# Side chain changes in a minibinder against maleylacetoacetate isomerase

The target is maleylacetoacetate isomerase from Burkholderiaceae.

Target sequence: MNLQLHTFYRSSAAFRVRIALHYKNLAFEAIPVNLKGQPGDQFSSDFLLKNPAGMVPVLNTGHVHLHQSMAILEYLEEVYPEPALLPQDPIARAQVRALCHDMASDVHPLTNLRVLRYLKRELQVSANGLDTWYAHWHHLALAAYEQRLTDCAGQYSFADEISLADVCLVPQVRNAIAAQIPLERYPQIMRIYDKLMQNAAFKAASWEAQKDYVGA

Starting binder, 91 residues: GRRRQALDNPEYYLLQFEIIFDGEGDSEENEKLGERAARLAYRAKKKQTPHNEEIFELLDEFFEILWDDDDGENADELQDLADRIEELVDA

The predicted pose of the binder on its target:
């Protein structure tokens, strides 16, 4: 099966799926979607047939186009269960999923590019106001996550095995770093982040490893 | 923010550029200038010049002006800033 991922290098949602694909050793074609055009490629009629919301990621399984990074991650775990990104115990699975959603539900939807553009263009938020918005929602969620880690972390976010919690955490922290949010008050998050960014799958999925990365 | 200069992160300016230029009624001249400035931030970080503190102060000024320049009224000032930044990067 030839998987295709429509992706943008710094999209935290797309980054999650790239990590899972690399971690599970799944071959895939990365299809960059240029979000910066006038209009961006996510609004082309061809892309809107794949996802009417005009958002990445979209995973082509060879049969269908799946949208929503969390649904895609669950699909990959069900179809390609090894190496596992969820524990076996149902309570532990729920705890890992809750950690995923601390980032995917409580930060990303408030801080993704389309929200920031709307704040600027439609609500005329100042540059400083937008920085305040972005930092506020990150700090709120990261503070809660840091506190949860006192109960559940080991080498990684949930005990000693890499899980979907880590898959969702790393991309959000990377966005916070790019936005110049100070993170020194989250030492367990940063310990885990630094450790994960040495992992081959996380490196291969990183912004810097993507064909569409614009950093020189 | 109050600590933007101290962090000197070129990715911040690329993010600012991407927020400003959303494909709706944007000045083409200002888009080219903004992209140029965002790329200059990456070049400055890579070169680690002795002028980097001044370069990132000028980048802050550039993007502050660009943020509110929907109609392209300040393109000449933005051009002058980009030229000055590039001069320092290449110095």
């Amino acid at each position: 099966m030839n998987l295709q991922l429509h992706t943008f290098y710094r999209s935290s949602a797309a980054f999650r799926v790239r990590i899972a694909l690399h971690y599970k050793n799944l071959a895939f074609e990365a299809i960059p979607v240029n979000l910066k055009g006038q209009p961006g490629d996510q609004f082309s009629s061809d892309f809107l047939l794949k996802n009417p919301a005009g958002m990445v990621p979209v995973l082509n399984t060879g049969h269908v186009h799946l949208h929503q990074s969390m649904a895609i991650l669950e699909y990959l775990e069900e179809v390609y269960p090894e190496p596992a990104l969820l524990p076996q115990d149902p309570i532990a699975r729920a705890q890992v999923r809750a950690l995923c959603h601390d980032m995917a539900s409580d930060v990303h939807p408030l801080t993704n590019l389309r929200v920031l553009r709307y704040l600027k263009r439609e609500l005329q938020v100042s540059a400083n106001g937008l920085d305040t918005w972005y930092a506020h929602w990150h700090h709120l969620a990261l503070a809660a996550y840091e506190q949860r880690l006192t109960d559940c972390a080991g080498q990684y976010s949930f005990a000693d095995e890499i899980s979907l919690a880590d898959v969702c955490l790393v991309p959000q922290v990377r966005n916070a770093i790019a936005a110049q949010i100070p993170l020194e008050r989250y030492p367990q998050i940063m310990r885990i982040y630094d450790k994960l960014m040495q992992n081959a799958a996380f490196k291969a999925a990183s912004w810097e490893a993507q064909k569409d990365y614009v950093g020189a | 923010g109050r600590r933007r200069q101290a962090l000197d992160n070129p990715e911040y300016y690329l993010l600012q550029f991407e927020i400003i230029f959303d494909g709706e009624g944007d000045s083409e001249e200002n888009e080219k200038l903004g992209e140029r400035a965002a790329r200059l931030a990456y070049r400055a970080k890579k070169k680690q010049t002795p002028h980097n503190e001044e370069i990132f102060e000028l980048l802050d000024e550039f993007f502050e002006i660009l943020w509110d320049d929907d109609d392209g009224e300040n393109a000449d000032e933005l051009q002058d800033l980009a030229d000055r930044i590039e001069e320092l990067v290449d110095a």

Every structure here, and every gain, loss or tie in binding, is computed rather than measured.

## Step 1: p.Arg4Asn and p.Phe21Tyr

According to the prediction, the variant with p.Arg4Asn and p.Phe21Tyr binds about as well as the starting binder, which remains the working design. In the binder's first helix, Arg4 forms a salt bridge with target Asp131, whereas the shorter, neutral Asn finds no lasting partner. Binder loop residue 21 hydrogen-bonds to target Arg117 through its backbone, which Phe and Tyr do equally. The salt bridge seems dispensable, although the paired changes could mask each other.

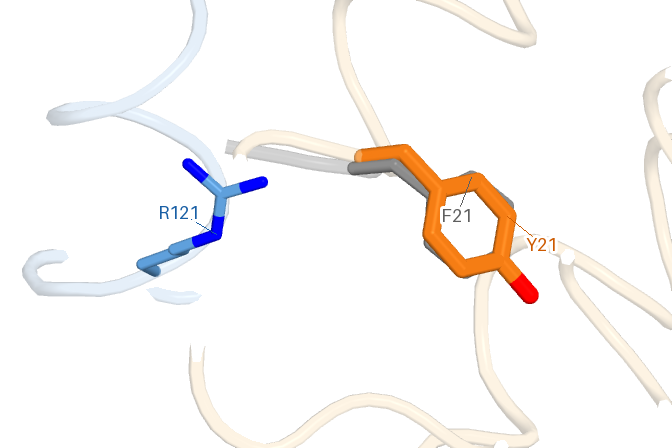
The p.Phe21Tyr change near target Arg121, with the old side chain in gray, the new one in orange and the target in blue. The close-ups each come from a single predicted structure, whose polar contacts are dashed; only those that persist from model to model count as bonds in the text.

## Step 2: p.Glu11Tyr and p.Ile19Val

Where p.Glu11Tyr and p.Ile19Val are made, both in the first helix, predicted affinity slips, and the pair is dropped. Binder Glu11 forms a salt bridge with target Arg174 and rests against Ala178 and Trp207. Tyr keeps that packing and reaches target Arg10, but cannot pair charges. Binder Val19 touches the same target residues as Ile: Leu116, Lys120 and Leu130. Binder Asn9 also loses its hydrogen bonds to target Ile177 and Gln180. The missing charge is a plausible cause, but neither change is isolated.

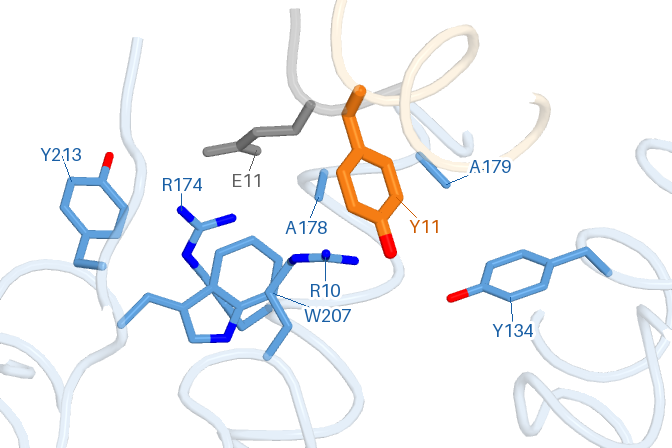
The p.Glu11Tyr change, with target Arg10, Arg174, Ala178 and Trp207 among its neighbors.

## Step 3: p.Ile20Tyr

Carrying p.Ile20Tyr, the binder is predicted to be severely impaired in binding relative to the working design, so Ile stays. Binder Ile20, at the end of the first helix, lies against target Lys120. Tyr does too, and adds a backbone hydrogen bond to target Arg121, while binder Asn9 loses its backbone bond to target Gln180. These contacts do not explain so large a drop; perhaps the ring is too bulky here.

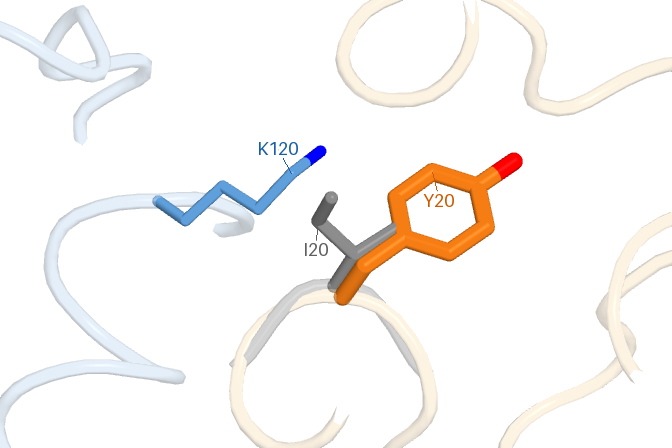
The p.Ile20Tyr change beside target Lys120.

## Step 4: p.Glu11Gln

The p.Glu11Gln variant is predicted to bind worse than the working design and is set aside. Gln has nearly the shape of Glu and still packs against target Ala178 and Trp207, but the salt bridge to Arg174 disappears. Relief from the nearby like charge of target Glu208 apparently does not compensate. Together with step 2, this suggests that binder position 11 benefits from a negative charge.

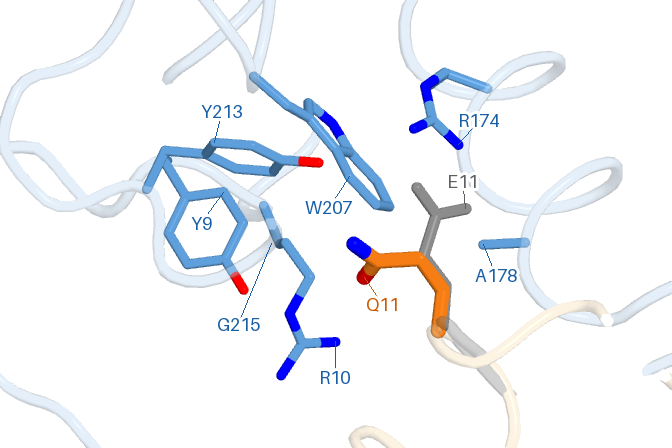
The p.Glu11Gln change among target residues including Arg10, Arg174, Ala178 and Trp207.

## Step 5: p.Leu14Tyr

With p.Leu14Tyr, computed affinity is preserved, and the working design stands. Binder Leu14, in the first helix, only grazes target Tyr9 and Val214. The larger Tyr settles against Val214, and binder Glu11 and Arg39 gain hydrogen bonds to target Tyr213 and Val214, respectively. Extra contacts therefore need not mean stronger predicted binding.

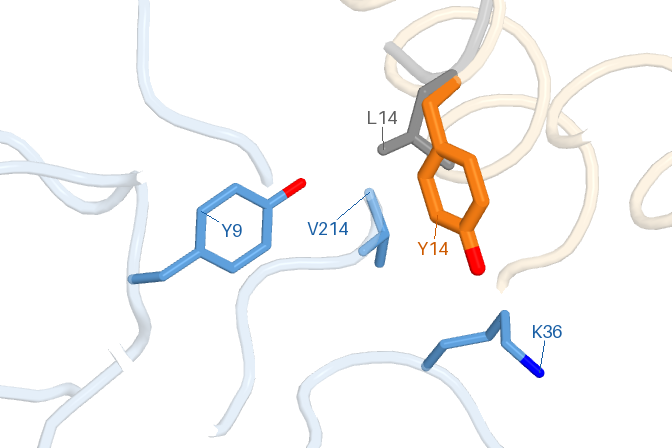
The p.Leu14Tyr change near target Tyr9, Lys36 and Val214.

## Step 6: p.Asp8Asn and p.Asp22Glu

Carrying p.Asp8Asn and p.Asp22Glu, the binder is essentially unchanged in predicted binding, and neither change is kept. Binder residue 8, in the first helix, just brushes target Gln180 as either Asp or Asn. In the binder's loop, Asp22 packs against target Arg117 and forms a salt bridge with Arg121. The longer Glu pairs with both arginines, with no evident net benefit.

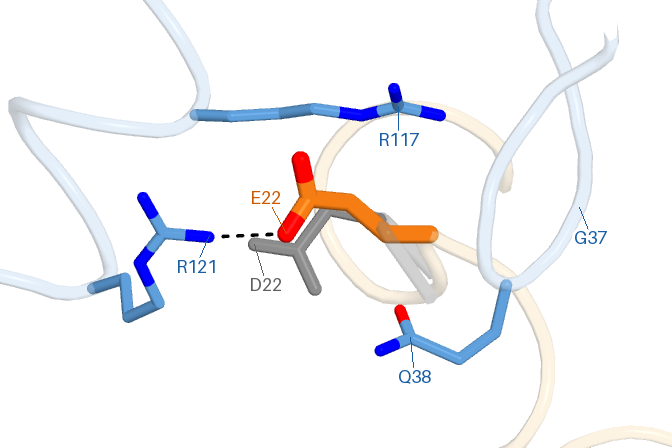
The p.Asp22Glu change with target Gly37, Gln38, Arg117 and Arg121.

## Step 7: p.Ile19Arg

According to the prediction, the p.Ile19Arg variant binds more weakly than the working design, so it is discarded. Binder Ile19 sits against target Leu116, Leu130 and Lys120, whose long stem is also nonpolar. Arg retains only Leu116 and gains a salt bridge with target Asp131. The new ion pair probably cannot repay the lost hydrophobic packing, especially with a positive charge placed near Lys120.

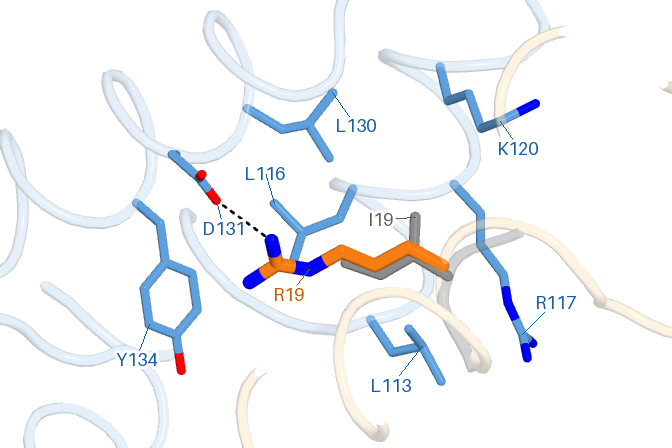
The p.Ile19Arg change among target residues including Leu116, Lys120, Leu130 and Asp131.

## Step 8: p.Asp26Glu

Where p.Asp26Glu is made, modelled affinity holds steady, and the working design keeps Asp. Either acid at this binder loop position forms a salt bridge with target Arg121. A loop and a flexible arginine can presumably accommodate the extra methylene group.

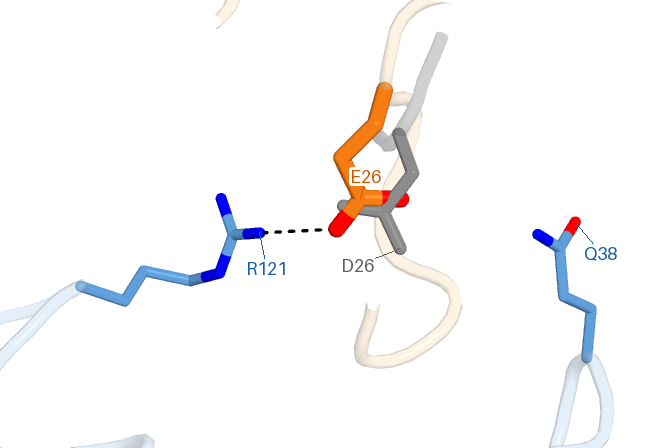
The p.Asp26Glu change near target Gln38 and Arg121.

## Step 9: p.Glu18Leu

Carrying p.Glu18Leu, the binder is improved in predicted binding and becomes the working design. Binder Glu18, in the first helix, forms a salt bridge with target Arg10 and touches Lys36. Leu instead packs against target Phe8 and Leu113, while keeping the backbone hydrogen bond to Arg117. Binder Glu11 now pairs with target Arg10 and hydrogen-bonds to Tyr213. The likely lesson is that Leu covers a hydrophobic patch while another acid takes over the arginine.

Binder Asn9 loses its backbone bond to target Gln180 here, as in steps 2 to 5, so that bond is a poor guide to outcome.

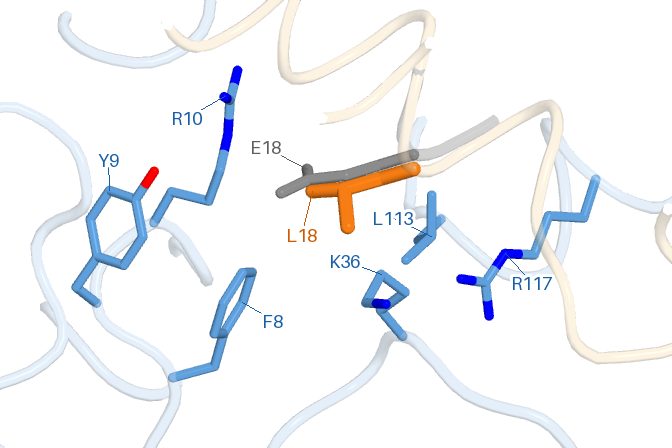
The p.Glu18Leu change among target residues including Phe8, Arg10, Leu113 and Arg117.

## Step 10: p.Gln16Asn

The p.Gln16Asn variant is predicted to bind no differently from the new working design and is not adopted. Binder Gln16, in the first helix, only skims target Ala127 and Asp131, and the shorter Asn makes no stable contact. There seems to be little to lose here.

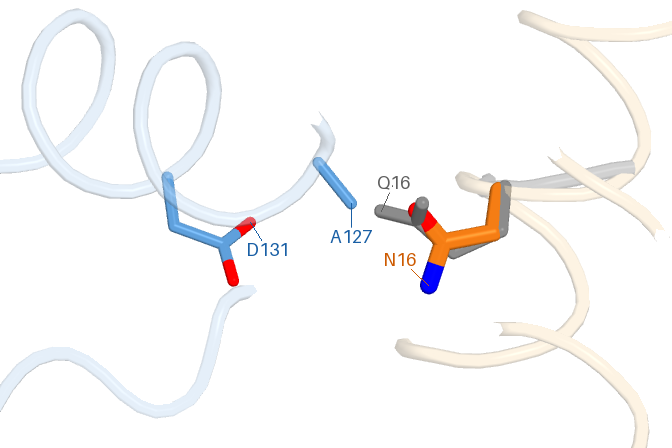
The p.Gln16Asn change near target Ala127 and Asp131.

## Step 11: p.Leu14Glu

With p.Leu14Glu, predicted affinity stays about level, so Leu remains. Like Leu in the working design, Glu lies against target Val214, and it adds a salt bridge to Lys36. However, binder Glu35 loses its own bridge to that lysine, and binder Glu11 loses its bridge to target Arg10. The exchanges may cancel. With Leu, Tyr and Glu all tolerated, binder position 14 looks permissive.

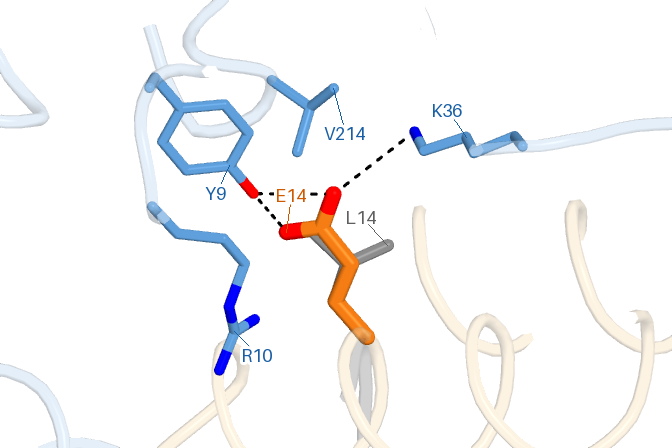
The p.Leu14Glu change with target Tyr9, Arg10, Lys36 and Val214.

## Step 12: p.Asn9Lys and p.Ile19Val

Carrying p.Asn9Lys and p.Ile19Val, the binder gains in predicted binding, and both changes enter the working design. In the first helix, binder Asn9 hydrogen-bonds to the backbone of target Ile177 and touches Ala178 and Gln180; Lys keeps only Gln180. Binder Val19 holds target Leu116 and Lys120 but no longer reaches Leu130. Meanwhile binder Gln5 engages target Gln180, and binder Asp8 replaces Glu11 as the partner of target Arg174.

Both changed residues lose contacts, so the gain may come from this rearrangement along the helix. Neither can be credited alone, and Val19 also features in the unfavorable pair of step 2.

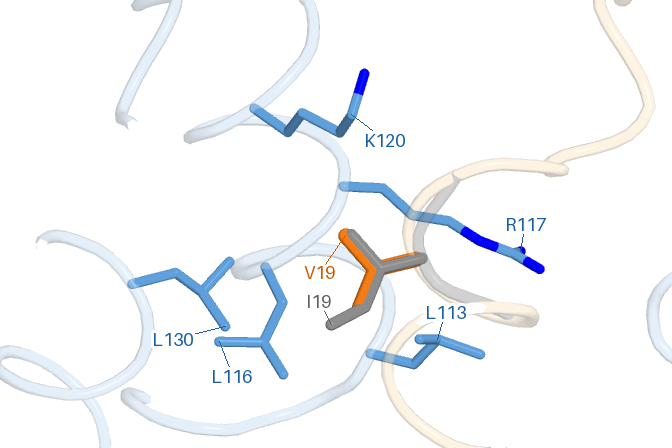
The p.Ile19Val change with target Leu113, Leu116, Arg117, Lys120 and Leu130.

## Step 13: p.Val19Tyr and p.Trp67Ser

According to the prediction, the variant with p.Val19Tyr and p.Trp67Ser binds worse than the working design, and both changes are left behind. Binder Tyr19 keeps the contacts of Val and regains target Leu130. Trp67, in the binder's third helix, covers target Lys120, Ser126, Ala127 and Leu130 and hydrogen-bonds to the backbone of Val125. Ser retains only a backbone bond to Lys120. Losing the broad aromatic surface is the likelier cause, though Tyr19 may contribute.

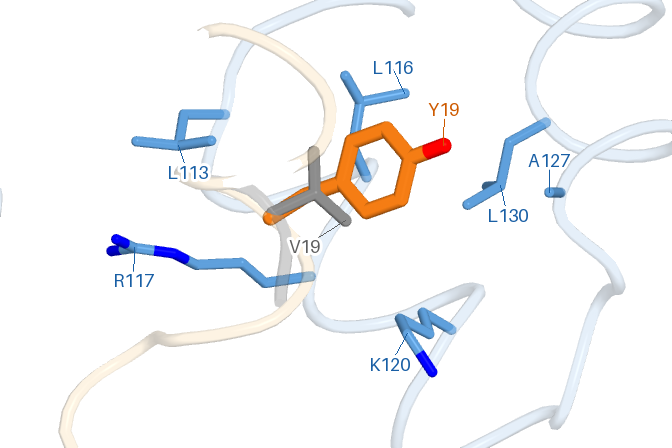
The p.Val19Tyr change among target residues including Leu116, Lys120, Ala127 and Leu130.

## Step 14: p.Val19Gln

Where p.Val19Gln is made, computed affinity falls, and Val stays. Gln still touches target Leu116 but loses Lys120, and farther away binder Arg4 leaves target Met190. As with Arg in step 7, a polar side chain appears poorly suited to this largely nonpolar patch.

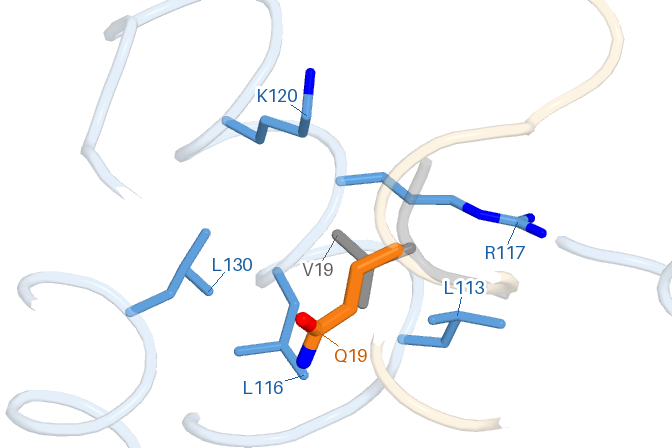
The p.Val19Gln change among target residues including Leu116, Lys120 and Leu130.

## Step 15: p.Trp67Phe

Carrying p.Trp67Phe, the binder matches the working design in predicted binding, and Trp is retained. Phe covers the same target residues, Lys120, Ser126, Ala127 and Leu130, but cannot hydrogen-bond to Val125. Binder Ile20 also loses touch with target Lys120. Read alongside step 13, this suggests that aromatic packing matters more than the indole hydrogen bond.

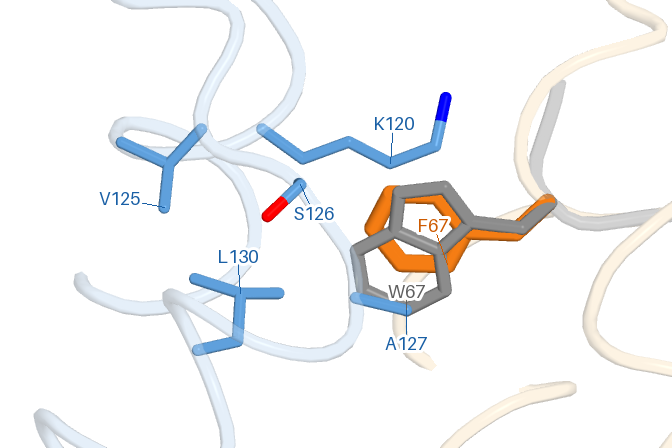
The p.Trp67Phe change with target Lys120, Val125, Ser126, Ala127 and Leu130.

## The final design and what the target favors

The best design is that of step 12, combining p.Asn9Lys, p.Glu18Leu and p.Ile19Val. It is predicted to bind far better than the starting binder, and its interface is modelled with confidence.

Final sequence: GRRRQALDKPEYYLLQFLVIFDGEGDSEENEKLGERAARLAYRAKKKQTPHNEEIFELLDEFFEILWDDDDGENADELQDLADRIEELVDA

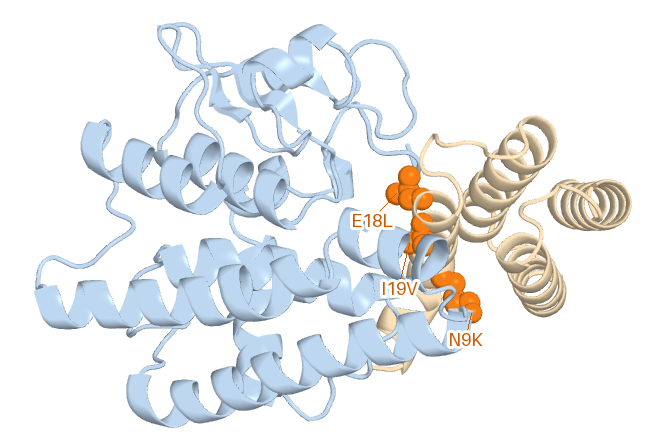
The final complex, with the target in pale blue, the binder in pale orange and the side chains that differ from the start as orange spheres.

The predictions favor a hydrophobic center on the binder's first helix: Leu18 against target Phe8 and Leu113, and Val or Ile at 19 against target Leu116 and Lys120. Beside it, they favor keeping binder Ile20 and an aromatic residue at 67, either Trp or Phe. Binder Lys9 is supported only in combination with Val19.

Around this center, the models place binder acids against the target's basic residues: Asp8 with Arg174, Glu11 with Arg10, Asp22 and Asp26 with Arg121, and Asp70 with Lys120. Of these, Glu11 has the clearest support, though it is tested only while paired with Arg174. Binder Tyr12, which contacts target Asp131 and Ala178 to Gln180, is never varied, while binder positions 14 and 16 tolerate the substitutions tried.

The predictions argue against neutralizing binder Glu11, placing Arg or Gln at 19, putting Tyr at 20 and, less certainly, shrinking 67 to Ser. They also discourage trading hydrophobic packing for a new salt bridge.